Designing a nanobody against a HotDog domain protein

The site on this target, an acyl-CoA thioesterase-like N-terminal HotDog domain-containing protein from an Actinomycetes bacterium, mixes greasy and charged surface. Leucine, valine and alanine share a helix with glutamate and arginine, beside a glycine-rich loop. A binder must cover the nonpolar patch without stranding the charges. All structures and binding changes here are computed, not measured.

Target: MTQPEALLLERLAVVLATSPAVPYLGLRGEIVDARVVVTLPGLEQHVGDVSQRSVHGGVLAAFLETAALAMLQAHGSGDPVKALSFTSAFVRPAQVVDTYAAVDVVRIGRRIAHVRVGAWQGDVDNFVATGQGTFSLR

Starting nanobody: EVQLVESGGGLVQPGGSLRLSCVGSGRTSDIGSMGWYRQAPGQEPEFLARIFRDGDIWYADSVKGRFTISRDLAKSTVYLQMDYLKPEDTAVYYCNAYVTLTLRFAWGQGTQVTVSS

Predicted structure:
Amino acid sequence: MTQPEALLLERLAVVLATSPAVPYLGLRGEIVDARVVVTLPGLEQHVGDVSQRSVHGGVLAAFLETAALAMLQAHGSGDPVKALSFTSAFVRPAQVVDTYAAVDVVRIGRRIAHVRVGAWQGDVDNFVATGQGTFSLR
Amino acid sequence: EVQLVESGGGLVQPGGSLRLSCVGSGRTSDIGSMGWYRQAPGQEPEFLARIFRDGDIWYADSVKGRFTISRDLAKSTVYLQMDYLKPEDTAVYYCNAYVTLTLRFAWGQGTQVTVSS
Repeated sequence: MTQPEALLLERLAVVLATSPAVPYLGLRGEIVDARVVVTLPGLEQHVGDVSQRSVHGGVLAAFLETAALAMLQAHGSGDPVKALSFTSAFVRPAQVVDTYAAVDVVRIGRRIAHVRVGAWQGDVDNFVATGQGTFSLR
Repeated sequence: EVQLVESGGGLVQPGGSLRLSCVGSGRTSDIGSMGWYRQAPGQEPEFLARIFRDGDIWYADSVKGRFTISRDLAKSTVYLQMDYLKPEDTAVYYCNAYVTLTLRFAWGQGTQVTVSS
């Protein structure tokens, strides 16, 4: 782990510790394939379809948006970030295992950031869900 | 393995100042960032300020311009200088450290700050 990733991971941990969504979602920061990601653990409370034992779509949507908010805050000055719009797409059923989200800042202006999020479970090239949105900065 | 002890709390008049200290002990080489939170009775804990290993500093909007965080690395100590105190600042103030070995936070026991005439 390089020093920039270790510092970002620490900042992300600080942000997640105070996020209202994190107690239910169980989110943590993690290094996966040499990048800082947000991880949604595979918890029984996240199950949406009991018969197929897949993660609830609402949980995935909250995860993607929370990951974007947290990562923007961790990259910035620590000021809270506000979502202006966020759209998620569910690409395939998510199993009840760890889900990883990488946050990509597509464009950043003085007051507005545009972000994409990709989430996967085993193969980083095969997303289970994606999201994008615009966020108000300070 | 990391223990934190706050000090410097007390009673102060509105408009006054206080300086809080938080001394880390034990495995202090495992301490990453250190920060301050507060909790008033019946309210949720509130983030105030944090200083990271690289010297970067975060402040909550509610205290920006009035509170200043600083540190003494040789003493494993973080400080919170609080100026222009208001009755609304009355709370128990907690020190917190990120422990790099365990990836968890260590908390102090808190110190009471009361701002009253």

Numbering is sequential along each chain. Every substitution is in the binder and is made on the parent, the best design so far.

Step 1. With arginine 53 to isoleucine, tyrosine 59 to lysine and tyrosine 98 to serine, predicted binding ends up far worse. The first two positions only graze the target, but Tyr98 in CDR3 rests on target Glu10 and Ala13. Losing that ring may matter, although the variant has no reliable pose to confirm it.

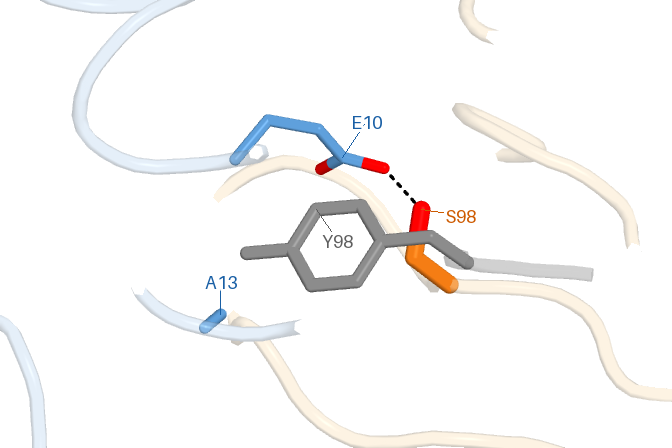
Tyrosine 98 to serine beside target Glu10 and Ala13, with the old side chain gray, the new one orange and the target blue. Here and below, any dashes link polar atoms that lie close in one sampled model; the text goes by what most predictions agree on, which may be fewer bonds.

Step 2. Glycine 32 to histidine, arginine 53 to tyrosine and tyrosine 98 to asparagine are predicted to be highly detrimental. Asparagine offers less packing surface than Tyr98, while new rings in CDR1 and CDR2 could crowd target Glu10. The complex is too uncertain to separate these effects.

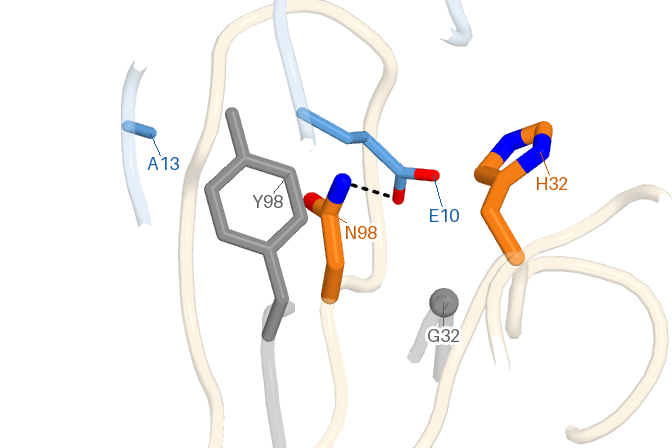
Tyrosine 98 to asparagine and glycine 32 to histidine near target Glu10 and Ala13.

Step 3. Modelled binding falls sharply after arginine 50 to isoleucine and tryptophan 58 to glutamine. Both sit in CDR2 against target Val14. Trp58 also covers target Arg11, Val15, Ala74, Ser77 and Gly78 and hydrogen-bonds to the Ser77 backbone. Glutamine probably cannot span helix and loop as the indole does.

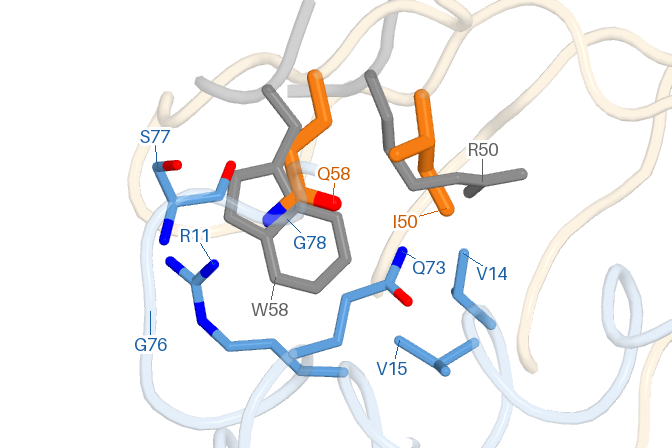
Tryptophan 58 to glutamine and arginine 50 to isoleucine near target Arg11, Val14, Val15 and Ser77.

Step 4. As for glycine 32 to phenylalanine with arginine 53 to histidine, the binder is expected to bind far worse. Both original residues lie at the fringe of target Glu10, so lost contacts explain little. Added bulk or a changed loop shape may be responsible.

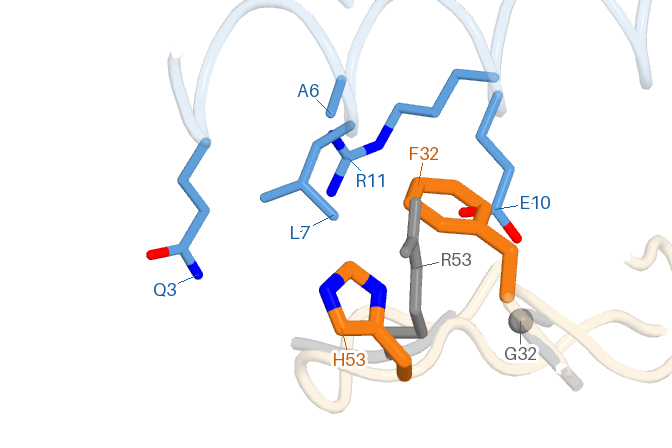
Glycine 32 to phenylalanine and arginine 53 to histidine, overlaid on the parent's pose near target Leu7 and Glu10.

Step 5. Serine 33 to alanine, aspartate 54 to leucine and phenylalanine 105 to tyrosine are predicted to harm binding badly. They remove the Ser33 hydroxyl that bonds to target Glu10 and the Asp54 charge that pairs with target Arg11. They also add a hydroxyl to a ring lying on nonpolar target Ala13, Val14 and Ala17. Any of these could contribute.

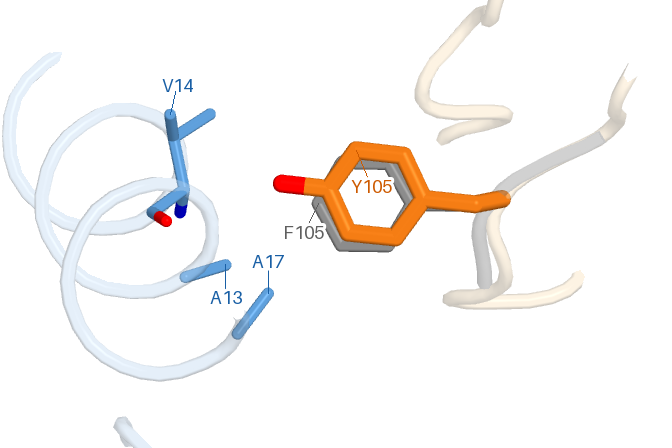
Phenylalanine 105 to tyrosine, overlaid on the parent's pose beside target Ala13, Val14 and Ala17.

Step 6. Computed binding is greatly reduced after phenylalanine 52 to leucine, aspartate 56 to glutamate and tryptophan 58 to leucine. Position 56 keeps the charge that pairs with target Arg11. The likelier cost is losing both CDR2 rings over target Arg11 and Val14, since leucine is hydrophobic but lacks their flat faces.

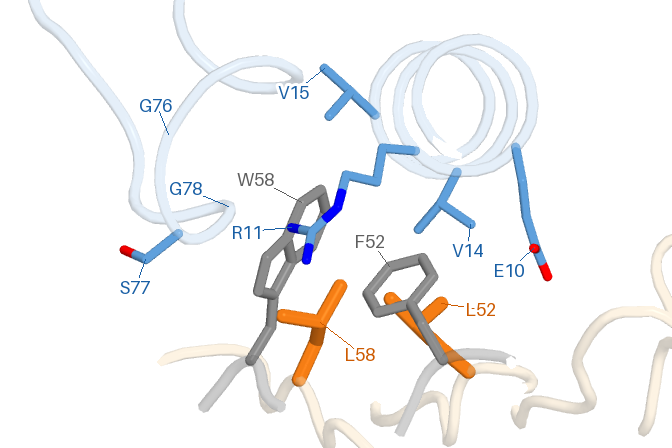
Tryptophan 58 to leucine and phenylalanine 52 to leucine near target Arg11, Val14 and Ser77.

Step 7. With serine 33 to tyrosine and arginine 50 to proline, the binder ends up far worse in the prediction. Tyrosine may not fit where Ser33 bonds to target Glu10, and proline could distort the backbone facing target Val14. No dependable pose emerges.

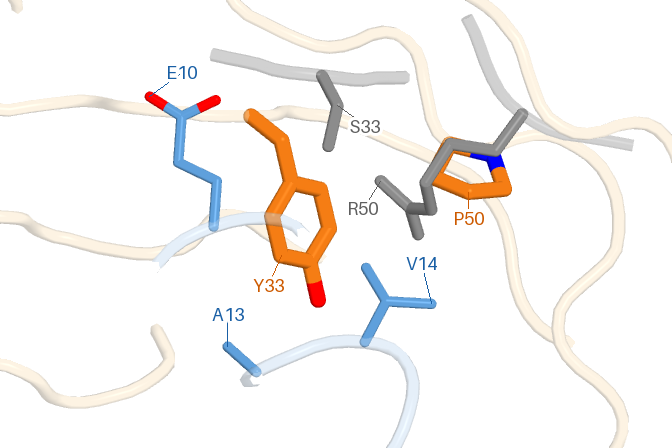
Serine 33 to tyrosine and arginine 50 to proline near target Glu10, Ala13 and Val14.

Step 8. Applied together, serine 33 to tyrosine, phenylalanine 52 to tyrosine and phenylalanine 105 to isoleucine are predicted to be very damaging. Phe52 lies across target Glu10, Arg11 and Val14, where an extra hydroxyl may lack room. The changes at 33 and 105 disturb contacts with the same helix, so the cause stays open.

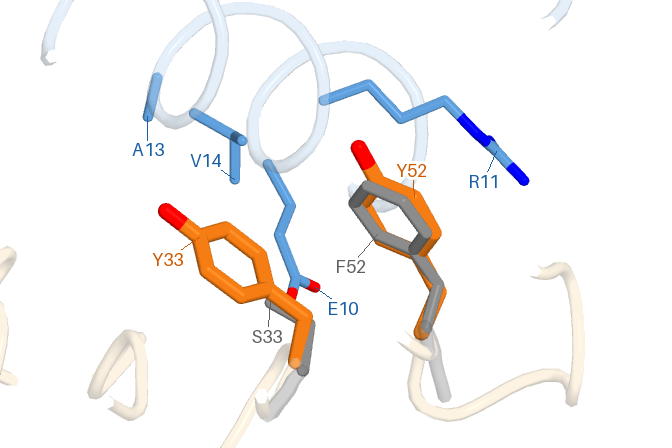
Phenylalanine 52 to tyrosine and serine 33 to tyrosine, overlaid on the parent's pose near target Glu10, Arg11 and Val14.

Step 9. Predicted binding improves after arginine 50 to glycine, arginine 53 to serine and aspartate 56 to glutamate. Where Arg53 only brushed the helix, Ser53 makes side-chain and backbone hydrogen bonds to target Glu10, and Ser33 loses its own. Glu56 keeps the salt bridge to target Arg11. Gly50 leaves target Val14, and framework Phe47 now packs there, perhaps because the arginine is out of its way. This variant becomes the parent.

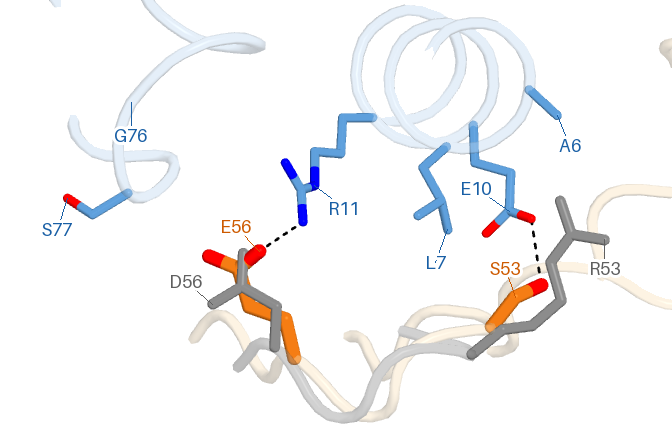
Arginine 53 to serine and aspartate 56 to glutamate beside target Leu7, Glu10 and Arg11.

Step 10. As for serine 53 to arginine and glutamate 56 to aspartate, modelled binding ends up far worse. Only Gly50 remains from step 9, so it is not enough alone. The gain appears to need Ser53 bonding to target Glu10, the longer reach of Glu56 toward target Arg11, or both.

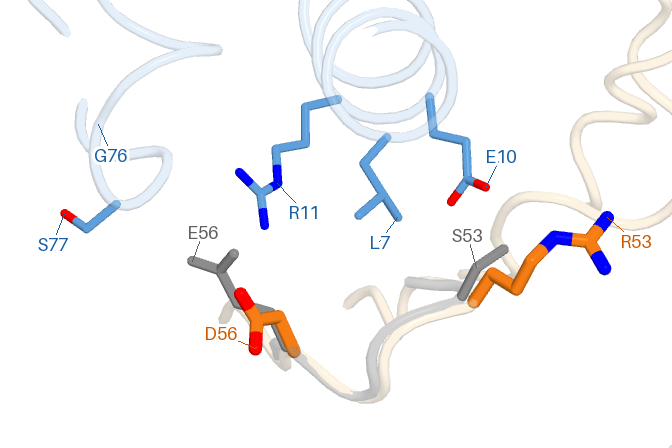
Glutamate 56 to aspartate and serine 53 to arginine, overlaid on the parent's pose near target Glu10 and Arg11.

Step 11. Serine 33 to threonine, phenylalanine 52 to aspartate and aspartate 54 to asparagine are predicted to be strongly detrimental. Ser33 is now peripheral, but Asp52 would put a negative charge on the patch formed by target Glu10 and Val14. Asn54 also gives up the salt bridge to target Arg11.

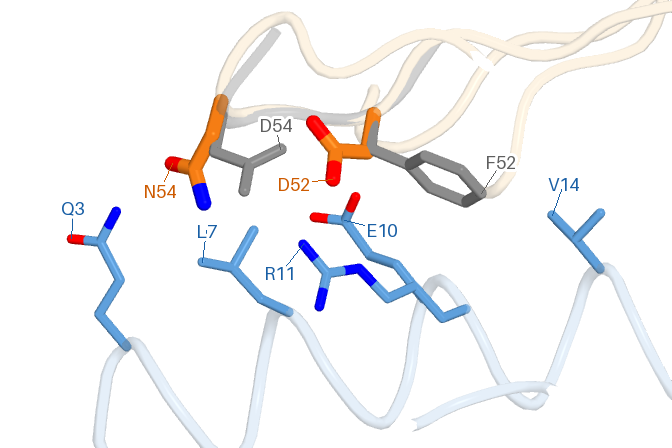
Phenylalanine 52 to aspartate and aspartate 54 to asparagine, overlaid on the parent's pose near target Glu10, Arg11 and Val14.

Step 12. Expected binding drops steeply after aspartate 54 to threonine and tyrosine 98 to threonine. Charge pairing with target Arg11 and ring packing on target Glu10 and Ala13 are removed together. A smaller polar residue at 98 again accompanies a loss, though never as the only change.

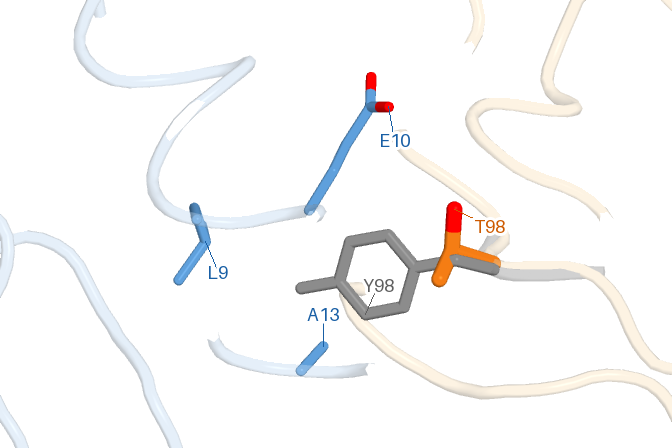
Tyrosine 98 to threonine, overlaid on the parent's pose beside target Leu9, Glu10 and Ala13.

Step 13. With glycine 32 to leucine, aspartate 54 to proline and phenylalanine 105 to leucine, predicted binding is much poorer. The first two could reshape the loops near target Leu7 and Glu10, while Leu105 offers less cover for target Ala13, Val14 and Ala17. The variant cannot be placed with confidence.

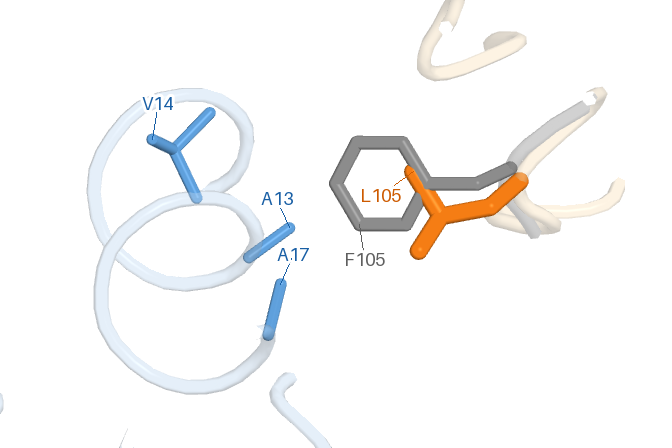
Phenylalanine 105 to leucine, overlaid on the parent's pose beside target Ala13, Val14 and Ala17.

Step 14. Applied to this binder, serine 33 to histidine, phenylalanine 52 to tyrosine and tryptophan 58 to tyrosine are predicted to be very unfavorable. Positions 52 and 58 stay aromatic, so exact shape may matter over target Val14, as may the Trp58 hydrogen bond to target Ser77. Crowding by His33 is also possible.

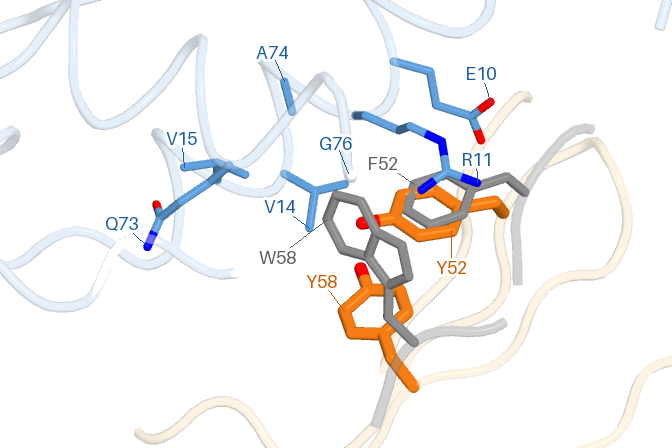
Tryptophan 58 to tyrosine and phenylalanine 52 to tyrosine near target Arg11, Val14 and Val15.

Step 15. Computed binding improves after tyrosine 98 to tryptophan and leucine 103 to asparagine, both in CDR3. Trp98 keeps the contacts with target Glu10 and Ala13 and extends to target Leu9. Asn103 also settles against Leu9, which Leu103 hardly reached, while Phe105 leaves target Ala17. Wider coverage of the helix plausibly explains the gain, though neither substitution is tested alone. Both pass into the new parent.

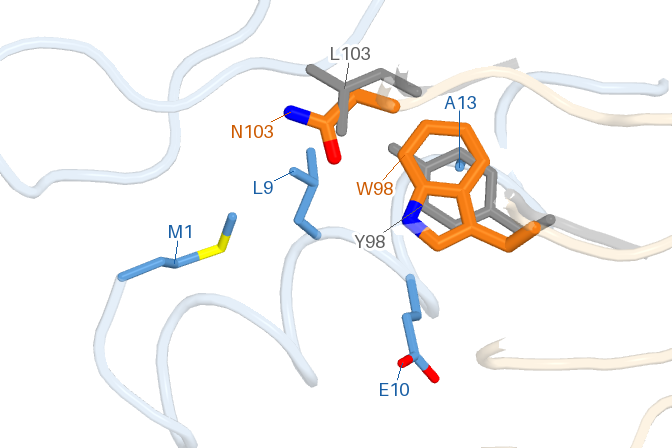
Tyrosine 98 to tryptophan and leucine 103 to asparagine beside target Leu9, Glu10 and Ala13.

Step 16. As for phenylalanine 52 to lysine with tryptophan 58 to leucine, the binder is expected to bind far worse. The CDR2 rings over target Val14 are lost again, and lysine brings a positive charge near target Arg11. The added CDR3 packing apparently cannot compensate.

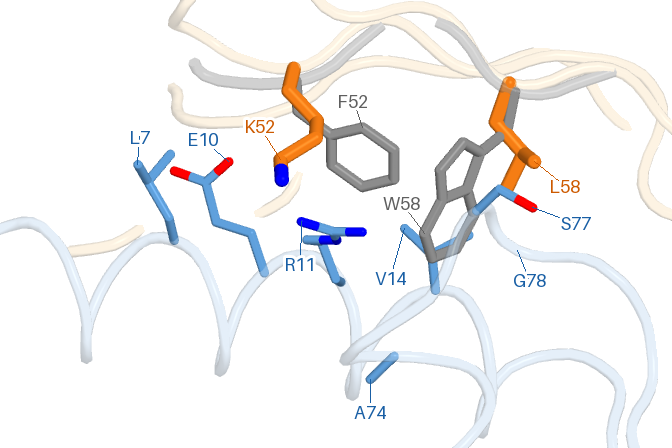
Tryptophan 58 to leucine and phenylalanine 52 to lysine, overlaid on the parent's pose near target Arg11, Val14 and Ser77.

Step 17. Glycine 32 to glutamine and serine 53 to asparagine are predicted to be severely detrimental. Asparagine can donate hydrogen bonds, but may not match the short geometry of Ser53 against target Glu10. Replacing Gly32, as in every earlier attempt, also accompanies a loss.

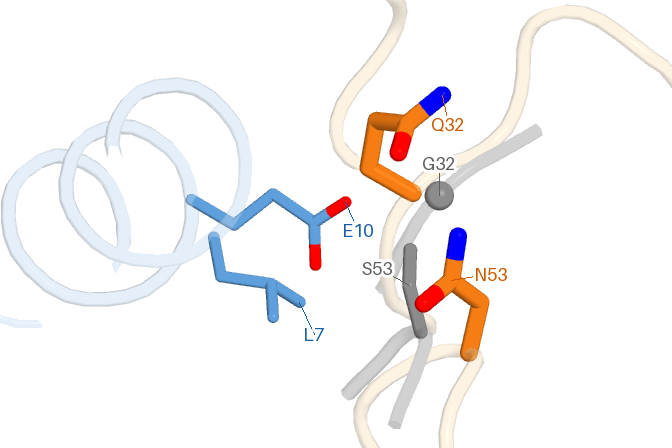
Serine 53 to asparagine and glycine 32 to glutamine, overlaid on the parent's pose near target Leu7 and Glu10.

Step 18. Modelled binding is far weaker after serine 33 to alanine, serine 53 to aspartate and phenylalanine 105 to leucine. Asp53 replaces a hydrogen-bond donor with a charge likely to repel target Glu10. Leu105 also removes the ring from target Ala13 and Val14, and no credible pose results.

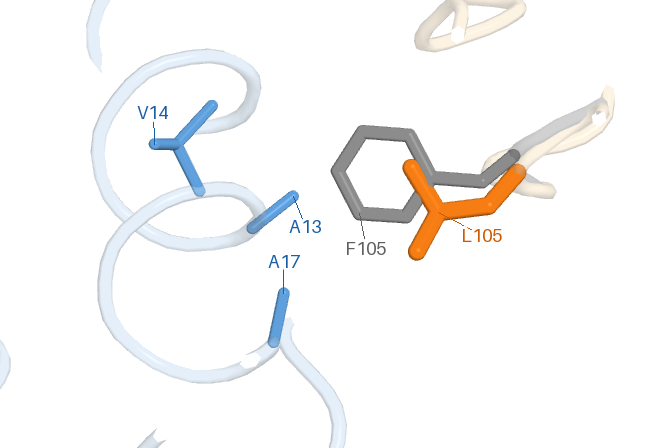
Phenylalanine 105 to leucine, overlaid on the parent's pose beside target Ala13, Val14 and Ala17.

The best design comes from step 15 and carries Gly50, Ser53, Glu56, Trp98 and Asn103. It has a confidently modelled interface and is predicted to bind far better than the start.

Final nanobody: EVQLVESGGGLVQPGGSLRLSCVGSGRTSDIGSMGWYRQAPGQEPEFLAGIFSDGEIWYADSVKGRFTISRDLAKSTVYLQMDYLKPEDTAVYYCNAWVTLTNRFAWGQGTQVTVSS

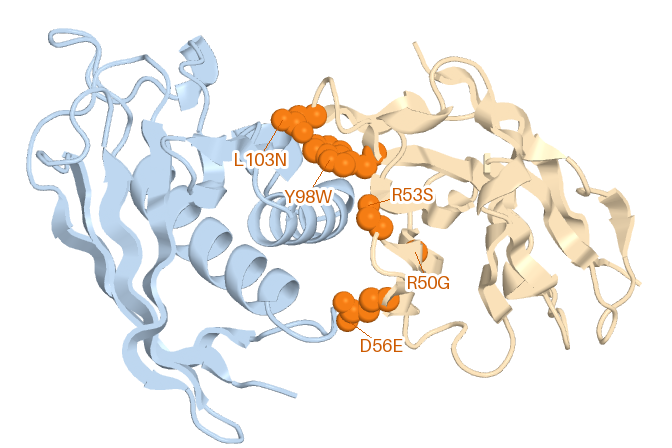
The final complex, with the target pale blue, the binder pale orange and side chains that differ from the start as orange spheres.

The predictions favor aromatic cover along the target helix. Binder Phe47, Phe52, Trp58 and Phe105 surround target Val14, and Trp58 also bonds to the target Ser77 backbone. Binder Trp98 covers target Leu9, Glu10 and Ala13, with Asn103 alongside. For the target's charges, they favor a small donor, Ser53, at Glu10 and an acid, Glu56, at Arg11. Binder Asp54 stays against target Leu7, although its salt bridge is absent from the final model.

The predictions argue against replacing the rings at binder positions 52, 58 and 105, shrinking 98, adding bulk at 32 or 33, or placing an acid against target Glu10. Every step combines substitutions, and the losing variants lack trustworthy poses, so these preferences are inferred from patterns. Binder Asp61 remains near the like charge of target Asp79, a possible liability that no step tests.